Tuning a minibinder for an archaeal C-glycoside deglycosidase subunit

The starting design is an 88-residue minibinder with three helices, the first two of which rest against the target, a C-glycoside deglycosidase beta subunit domain-containing protein from a Thermoprotei archaeon. Every structure and outcome here is a computational prediction, and nothing has been measured in an assay.

Target sequence: MAFVPKSLLRKLYVKGSLKNVDLTGDGSIDGFRFVLKNVLATGTLVAPFELSVDGEPVDAKDVELEYEGEKIALTSISPENPLKFRVGREVALTIKKLGGLSPGEHRIDIVAKTREYGVINFDIKDSVE

Starting design: DEEEIIEVIEFLIFLKERLEAAGGDDKEEVENIRNILAATKATYAEELEEVAEEEGEDLDEFDSYEDIKAFLIIMIILLIKLLKKKKQ

Co-folded model of the target and the binder:
Amino acid sequence: MAFVPKSLLRKLYVKGSLKNVDLTGDGSIDGFRFVLKNVLATGTLVAPFELSVDGEPVDAKDVELEYEGEKIALTSISPENPLKFRVGREVALTIKKLGGLSPGEHRIDIVAKTREYGVINFDIKDSVE
Amino acid sequence: DEEEIIEVIEFLIFLKERLEAAGGDDKEEVENIRNILAATKATYAEELEEVAEEEGEDLDEFDSYEDIKAFLIIMIILLIKLLKKKKQ
């Protein structure tokens, strides 16, 4: 099984989409969000994304996906309940984190297990204001 | 960087072989390969301009290729040439 190049996978990231968010609407930043758009090939996600921010693992329980107008708990993804990430579609990842991300550049590492392409991994860098 | 270009070349060769095994009428596979080739072109566009001119290829018209296998082969050739230029 061939390894999908990281240089191509980085094209999935929607530049400028990394932002702190107020998940509860109470005026306090308590998470962050970024967006991936599938500009490569349809992939069927069969396990939760493995995420790290600046080298620190993110607990899958803190992650919610938004795909095709539906909110999906990252932990609900399994071979029996997969996510089919179709070409042309966006998935937004929202991560709970009190205070969000500090201003400046951050690195996010993403690992996904797909049926069609095996395990893929890549990293993105973007800044938060 | 040279390692990333090698990985892309190897992946495109894999896609070519998979396309051949599938018989060429899998519309989803053809569309996926077109998207991957477009992403490859976009990733290396500035670096590929000179190589494409040397090989007689017009990157602006590259996406209009009807034969996806020919498209794959041409991109592989261009990337190999780009890799050779970087090893100087």

On binder helix 1, Glu7, Val8, Phe11 and Phe14 together cover target Ala2, Val4, Pro5, Leu8 and Tyr117, while Glu4 touches target Ser7 and forms a salt bridge with target Arg10. On helix 2, Asn32, Asn35 and Ile36 follow the target loop from Leu40 to Thr42, Thr43 meets target Lys11, and Tyr44 hydrogen-bonds to target Ser7. Residues belong to the binder unless marked as the target's. Each trial starts from the best design so far and is compared with it, and swaps carry forward only where stated.

1. Problem: Glu7 rests on target Pro5, Ala39 grazes target Leu8, Lys11 and Leu40, and Glu46 and Asp60 make no lasting target contact. What does E7K/A39T/E46D/D60S do? Solution: Computed binding goes up, and all four swaps carry forward. Thr39 presses against target Lys11 and Leu40 and hydrogen-bonds to the backbone of target Val39, while Lys7 stays on target Pro5. Glu4 trades its salt bridge for hydrogen bonds to the backbone of target Lys6 and Ser7. Threonine, offering both a methyl and a hydroxyl, plausibly helps, though its effect is not isolated.

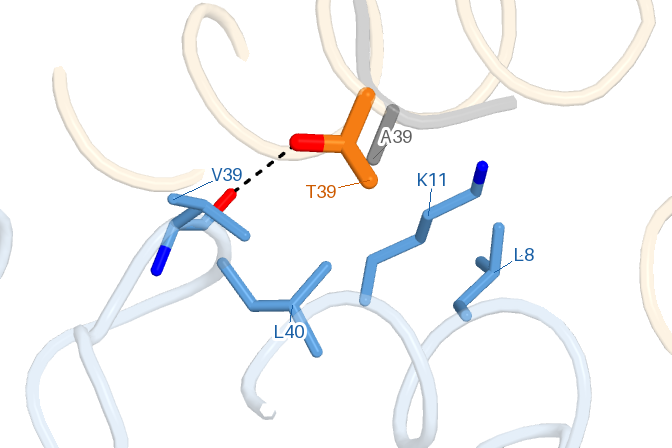
A39T is shown with the old side chain gray, the new one orange, and target Leu8, Lys11, Val39 and Leu40 blue. In every panel, a dashed line is a polar contact in that particular model; the discussion ignores those that don't recur across predictions.

2. Problem: Asn32 lies against target Ala41 and hydrogen-bonds to the backbone of target Thr42, while Thr40 and Tyr44 brush target Leu8 and Ser7, respectively. How does N32V/T40K/Y44D fare? Solution: Computed binding goes down sharply, and the binder has no reliable placement. Valine's side chain cannot make the hydrogen bond, which may matter, as may the two new charges.

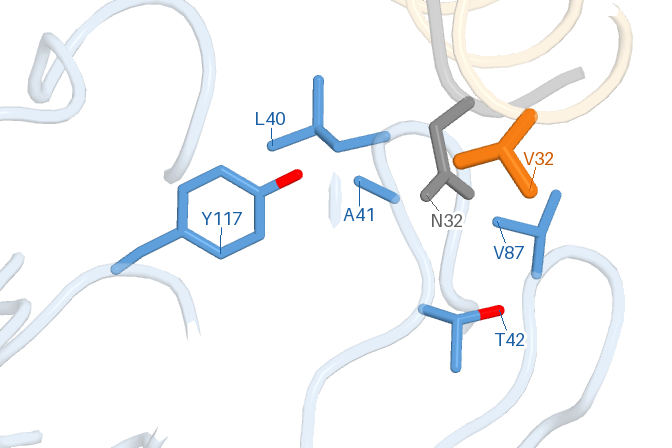
N32V is overlaid on the earlier pose beside target Leu40, Ala41 and Thr42.

3. Problem: Asn32 holds target Ala41 and Thr42, and Ile36 leans on target Leu40. What follows from N32Q/I36V? Solution: Computed binding stays about the same. Gln32 keeps the backbone hydrogen bond, adds one to the side chain of target Thr42 and reaches target Val87. Val36 still meets target Leu40, and Arg18 picks up target Tyr117. Both swaps preserve the original chemistry, which probably explains why they are tolerated, but the extra contacts bring no clear gain.

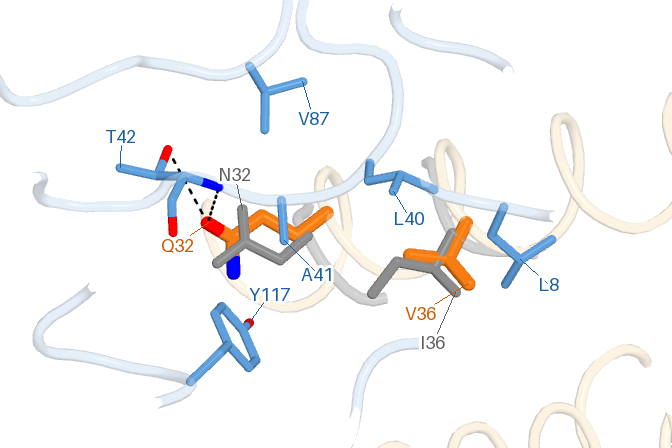
N32Q/I36V appears with target Leu40, Ala41, Thr42 and Val87.

4. Problem: Asn35 touches target Leu40 and Val87, whereas Glu10 and Ala42 have no steady partner on the target. Does E10A/N35A/A42D change anything? Solution: There is little change in computed binding. Ala35 retains target Leu40, Asp42 only just reaches target Lys11, and Thr43 gains contact with target Leu8. The amide at position 35 seems dispensable.

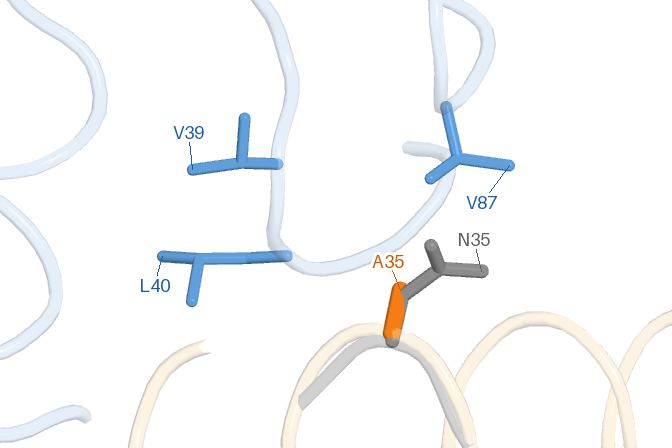
N35A is drawn beside target Val39, Leu40 and Val87.

5. Problem: Asn35 again starts on target Leu40 and Val87, Ala42 lacks a target partner, and Thr43 lies against target Lys11. What comes of N35A/A42D/T43V? Solution: Computed binding goes up, and this becomes the best design so far. Val43 contacts target Leu8 and Lys11, Asp42 forms a salt bridge with that lysine, and Ala35 keeps target Leu40. Elsewhere, Arg18 hydrogen-bonds to target Tyr117 and Glu28 pairs with target Lys84. Comparison with trial 4 points toward the more hydrophobic Val43, perhaps working with Asp42, although the two variants also differ at position 10.

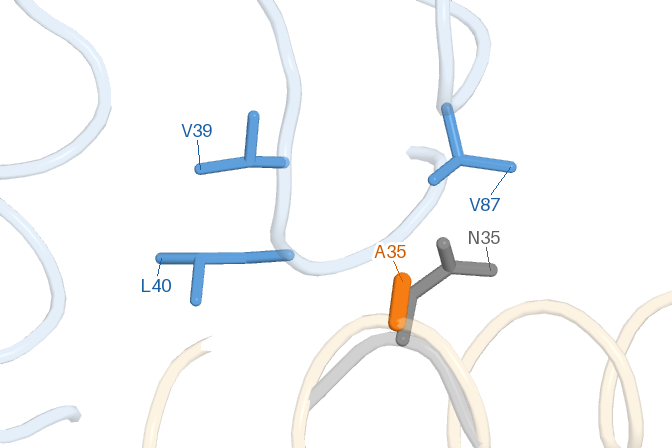
N35A appears among target Val39, Leu40 and Val87.

6. Problem: Phe14 covers target Ala2, and Leu79 on helix 3 makes no regular target contact. What is the effect of F14M/L79Y? Solution: Computed binding falls steeply, leaving the bound arrangement uncertain. Flexible methionine may be a poor substitute for the flat ring, or the larger Tyr79 may disturb the binder's own fold.

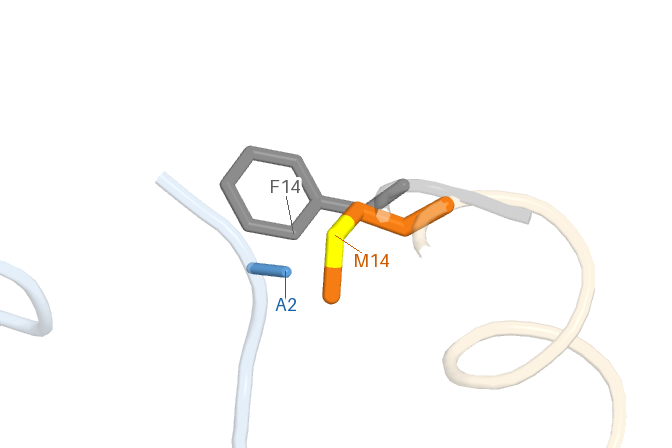
F14M is shown next to target Ala2.

7. Problem: Lys7 touches target Pro5, Phe11 nestles among target Val4, Pro5, Leu8 and Tyr117, Leu15 has no steady target contact, and Glu31 meets target Val87. Where does K7A/F11D/L15D/E31D lead? Solution: Computed binding goes far down, and no dependable complex emerges. A likely cause is the charged Asp11, which would be costly to bury in a hydrophobic patch, but the other swaps may contribute.

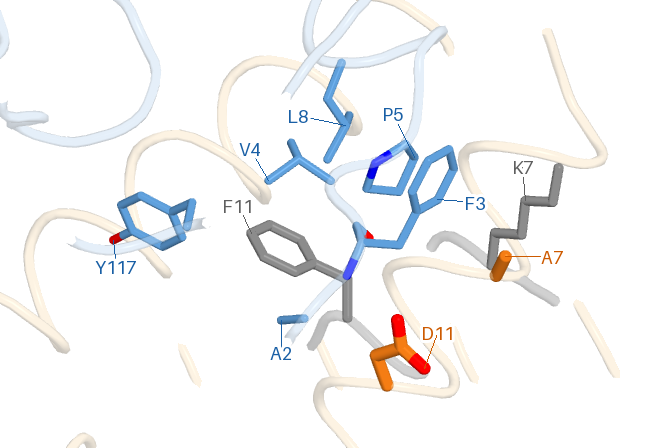
K7A/F11D is laid onto the earlier pose near target Val4, Pro5, Leu8 and Tyr117.

8. Problem: Glu28 touches target Thr42 and pairs with target Lys84, Ala35 sits on target Leu40, and Asp42 pairs with target Lys11. What happens with E28Q/A35V/D42T? Solution: Computed binding goes down by a wide margin. Both salt bridges disappear, and Val35 contacts target Val87 in place of Leu40. Helix 1 also suffers, as Lys7 leaves target Pro5 and Phe11 leaves target Tyr117. The lost charges and the branched valine may together shift how the binder sits.

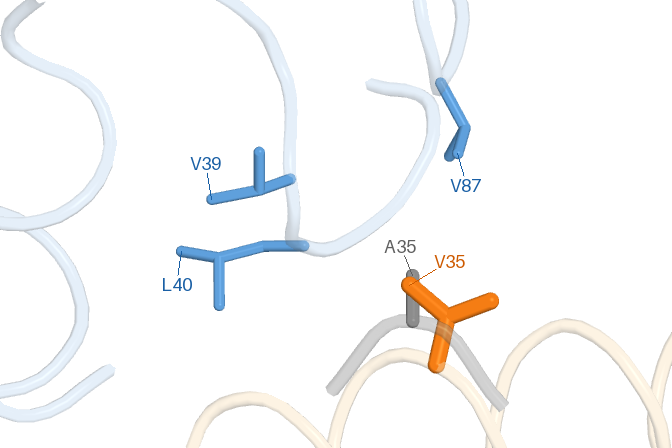
A35V is pictured with target Val39, Leu40 and Val87.

9. Problem: Ile6 and Ile13 lie on helix 1 without lasting target contacts. How does the design respond to I6E/I13D? Solution: Computed binding is essentially unchanged. Neither acid engages the target, which probably explains why so large a change in chemistry is tolerated.

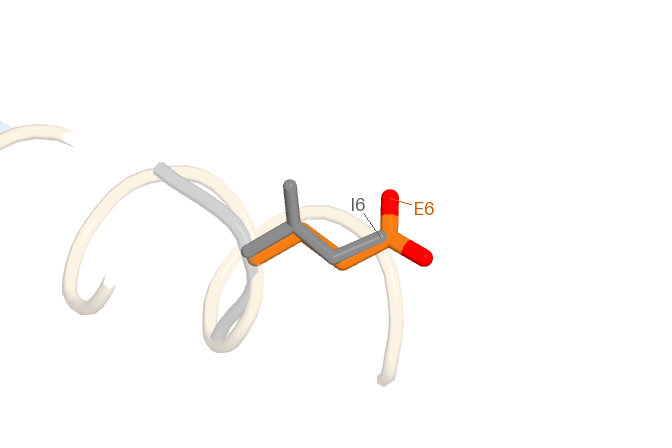
I6E is shown with no target residue near enough to draw.

10. Problem: Glu4 hydrogen-bonds to target Lys6 and Ser7, Ile36 touches target Leu40, and Thr39 contacts target Lys11, Val39 and Leu40. What does E4Y/I36L/T39P bring? Solution: Computed binding drops heavily, with no trustworthy placement. Proline lacks threonine's hydroxyl and tends to disrupt helices, while tyrosine is unlikely to reproduce glutamate's hydrogen bonds. Either could be responsible, and Leu36 cannot be judged separately.

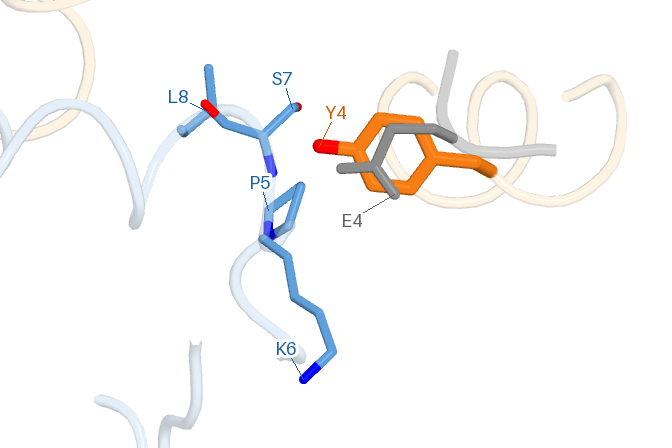
E4Y is superimposed on the earlier pose beside target Pro5, Lys6, Ser7 and Leu8.

11. Problem: Glu4 bonds to the target backbone at Lys6 and Ser7, and Asn32 does so at target Thr42. How does E4R/N32F turn out? Solution: Computed binding goes down a long way, and the binder's position is unresolved. Arginine reverses the charge at one site and phenylalanine removes the polar group at the other, so both backbone attachments are plausibly lost.

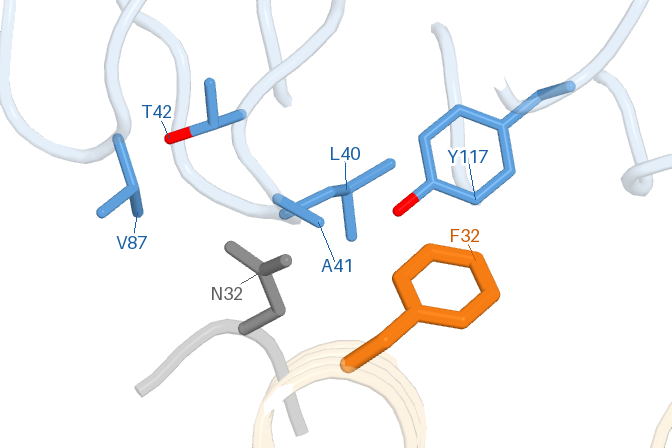
N32F appears beside target Ala41, Thr42 and Val87.

12. Problem: Asn32 contacts target Ala41 and the backbone of target Thr42, while Tyr44 skims target Ser7. What about N32D/Y44M? Solution: The result is a large fall in computed binding, without a well-defined complex. Aspartate is about the size of asparagine, but its side chain is charged and cannot donate a hydrogen bond. A need for a neutral amide would fit the valine, glutamine and phenylalanine variants too, though losing Tyr44 may also count.

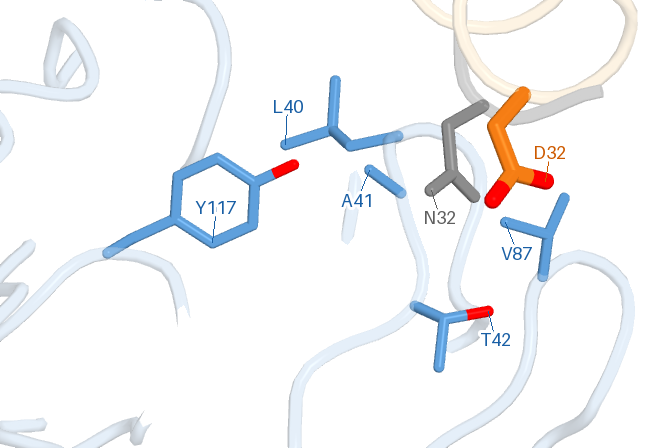
N32D is drawn with target Leu40, Ala41 and Thr42.

13. Problem: Neither Ile5 on helix 1 nor Lys87 on helix 3 has a steady target contact. What does I5L/K87L do? Solution: Computed binding goes up, and both swaps are kept. Neither leucine engages the target, so the contacts do not explain the gain. Leucine favors helices, and an effect on the binder's own structure is one possibility.

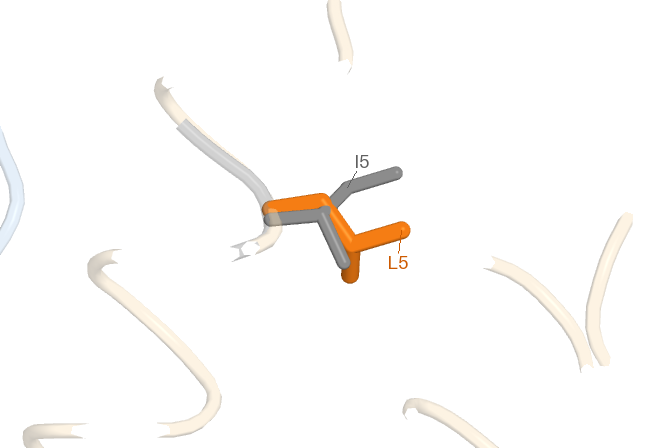
I5L is pictured with no target residue in drawing range.

14. Problem: Glu4 bonds to target Lys6 and Ser7, and Phe11 contacts target Ala2, Val4, Pro5, Leu8 and Tyr117. Phe14 shares target Ala2, and Glu28 meets target Thr42 and Lys84. What results from E4L/F11Y/F14L/E28L? Solution: Computed binding goes down steeply, and no convincing arrangement is found. Leucines cannot supply the glutamates' polar bonds, and the Tyr11 hydroxyl may fit the hydrophobic patch poorly, but the four effects cannot be separated.

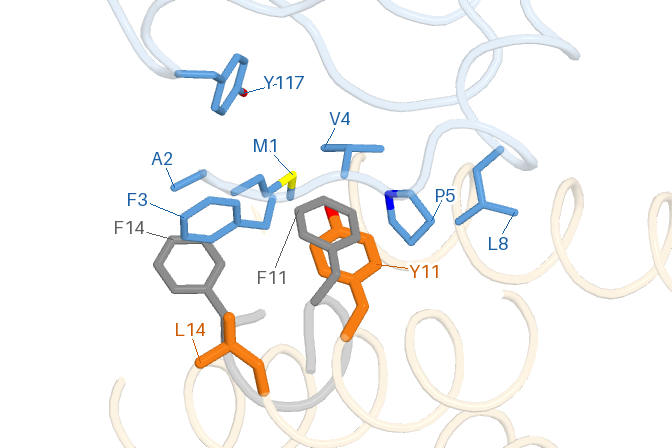
F11Y/F14L is shown against target Ala2, Val4, Pro5, Leu8 and Tyr117.

15. Problem: Ala35 rests on target Leu40, and Tyr44 lightly touches target Ser7. How does A35K/Y44F compare? Solution: Computed binding is much lower, and the binder cannot be placed reliably. A long, charged lysine may be hard to accommodate near target Leu40 and Val87, although a role for the missing tyrosine hydroxyl cannot be excluded.

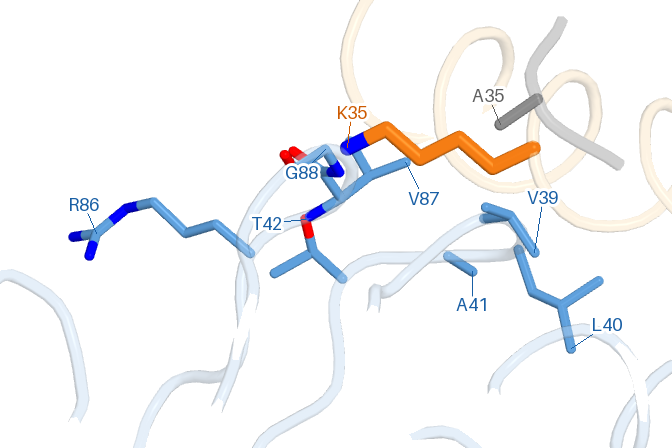
A35K is overlaid on the earlier pose near target Leu40, Arg86 and Val87.

16. Problem: Glu31 and Tyr44 graze target Val87 and Ser7, respectively. Ala35 and Thr39 share target Leu40, and Thr39 also meets target Lys11 and the backbone of target Val39. What follows from E31V/A35W/T39E/Y44S? Solution: Computed binding goes down markedly, with the bound position left in doubt. Tryptophan may crowd the target loop, and Glu39 puts a charge where threonine meets a leucine; either could contribute.

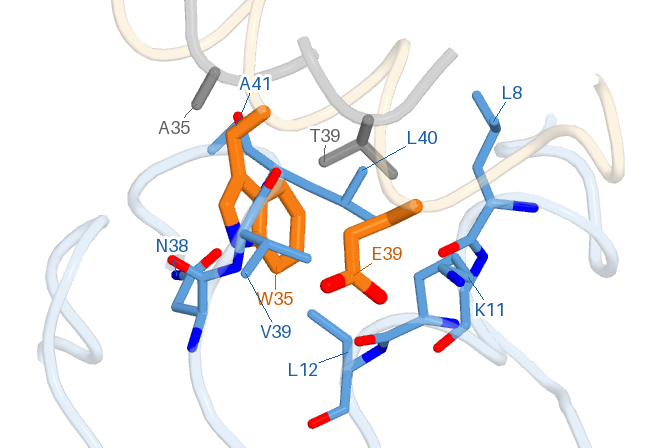
A35W/T39E is set on the earlier pose with target Lys11, Val39 and Leu40.

17. Problem: Glu10 on helix 1 and Phe71 on helix 3 make no persistent target contact. Does E10A/F71A matter? Solution: Computed binding holds roughly level. Neither alanine gains a target partner, consistent with both positions lying outside the interface. This also makes it less likely that E10A hides a gain in trial 4.

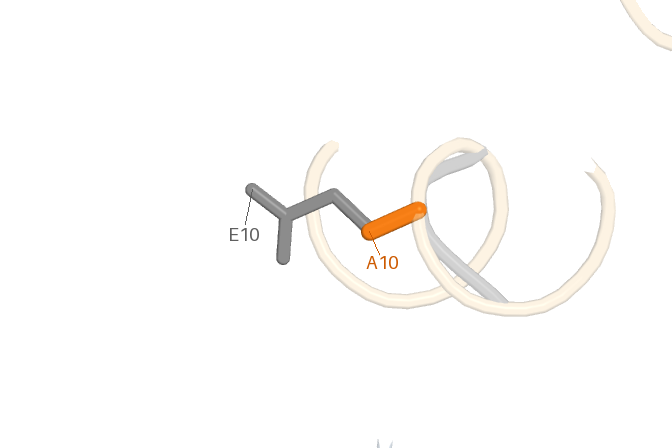
E10A appears with no target residue close enough to include.

18. Problem: Glu4 bonds to target Lys6 and Ser7, Phe11 fills the patch around target Pro5, and Arg18 lies against target Tyr117 and hydrogen-bonds to it. What is the effect of E4L/F11L/R18I? Solution: Computed binding goes far down, and the complex is poorly defined. The new side chains cannot form hydrogen bonds, and Leu11 offers less surface than the ring, suggesting that hydrophobic character alone is not enough along this helix.

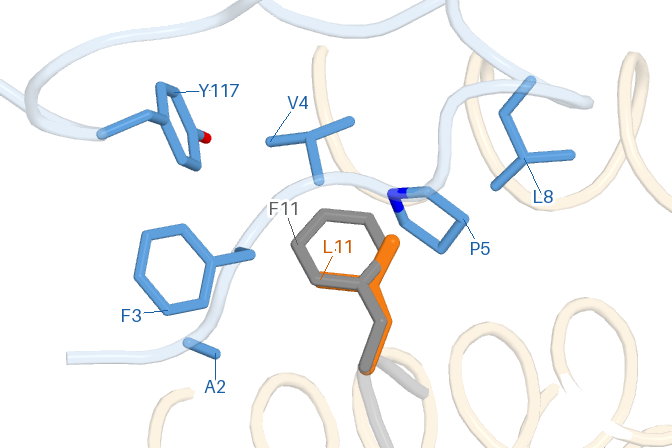
F11L is laid onto the earlier pose among target Ala2, Val4, Pro5, Leu8 and Tyr117.

The best design overall comes from trial 13. It carries I5L/E7K/N35A/A39T/A42D/T43V/E46D/D60S/K87L, its computed binding is far above that of the start, and its interface is predicted with confidence.

Final design: DEEELIKVIEFLIFLKERLEAAGGDDKEEVENIRAILATTKDVYADELEEVAEEEGEDLSEFDSYEDIKAFLIIMIILLIKLLKKKLQ

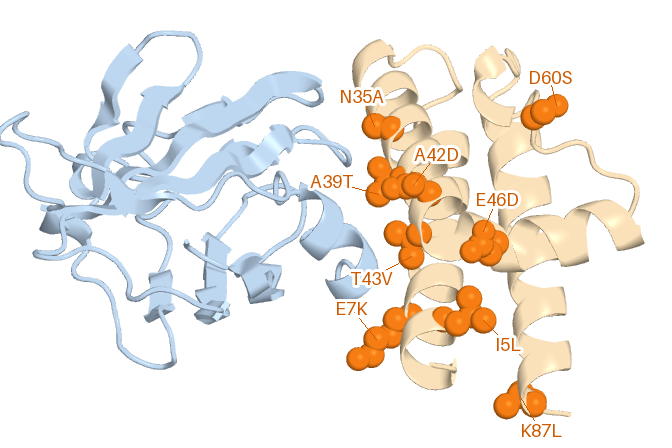
The whole final complex shows the target in pale blue and the binder in pale orange, with side chains that differ from the start as orange spheres.

On helix 1, the predictions favor phenylalanine at position 11 against target Ala2, Val4, Pro5, Leu8 and Tyr117, flanked by Lys7 and Val8 on target Pro5 and Phe14 on target Ala2. Polar contacts bracket this patch: Glu4 accepts hydrogen bonds from the target backbone at Lys6 and Ser7, and Arg18 bonds to target Tyr117.

On helix 2, they favor a neutral amide at position 32 for the backbone of target Thr42. Around target Leu40, they favor a small residue at 35, a branched hydrophobic one at 36, and threonine at 39, which also bonds to the backbone of target Val39. Acids at 28 and 42 pair with target Lys84 and Lys11, respectively, and valine at 43 lies along the latter.

The predictions argue against replacing Glu4 or either interface phenylalanine, giving up the amide at 32, placing valine, lysine or tryptophan at 35, putting proline or glutamate at 39, or removing both salt bridges. Every variant that replaces Tyr44 also does poorly, despite its light contact. Because all these swaps come in groups, each warning is an inference, but together they favor a binder that covers the target's hydrophobic patches without crowding them and keeps its hydrogen bonds to the target backbone.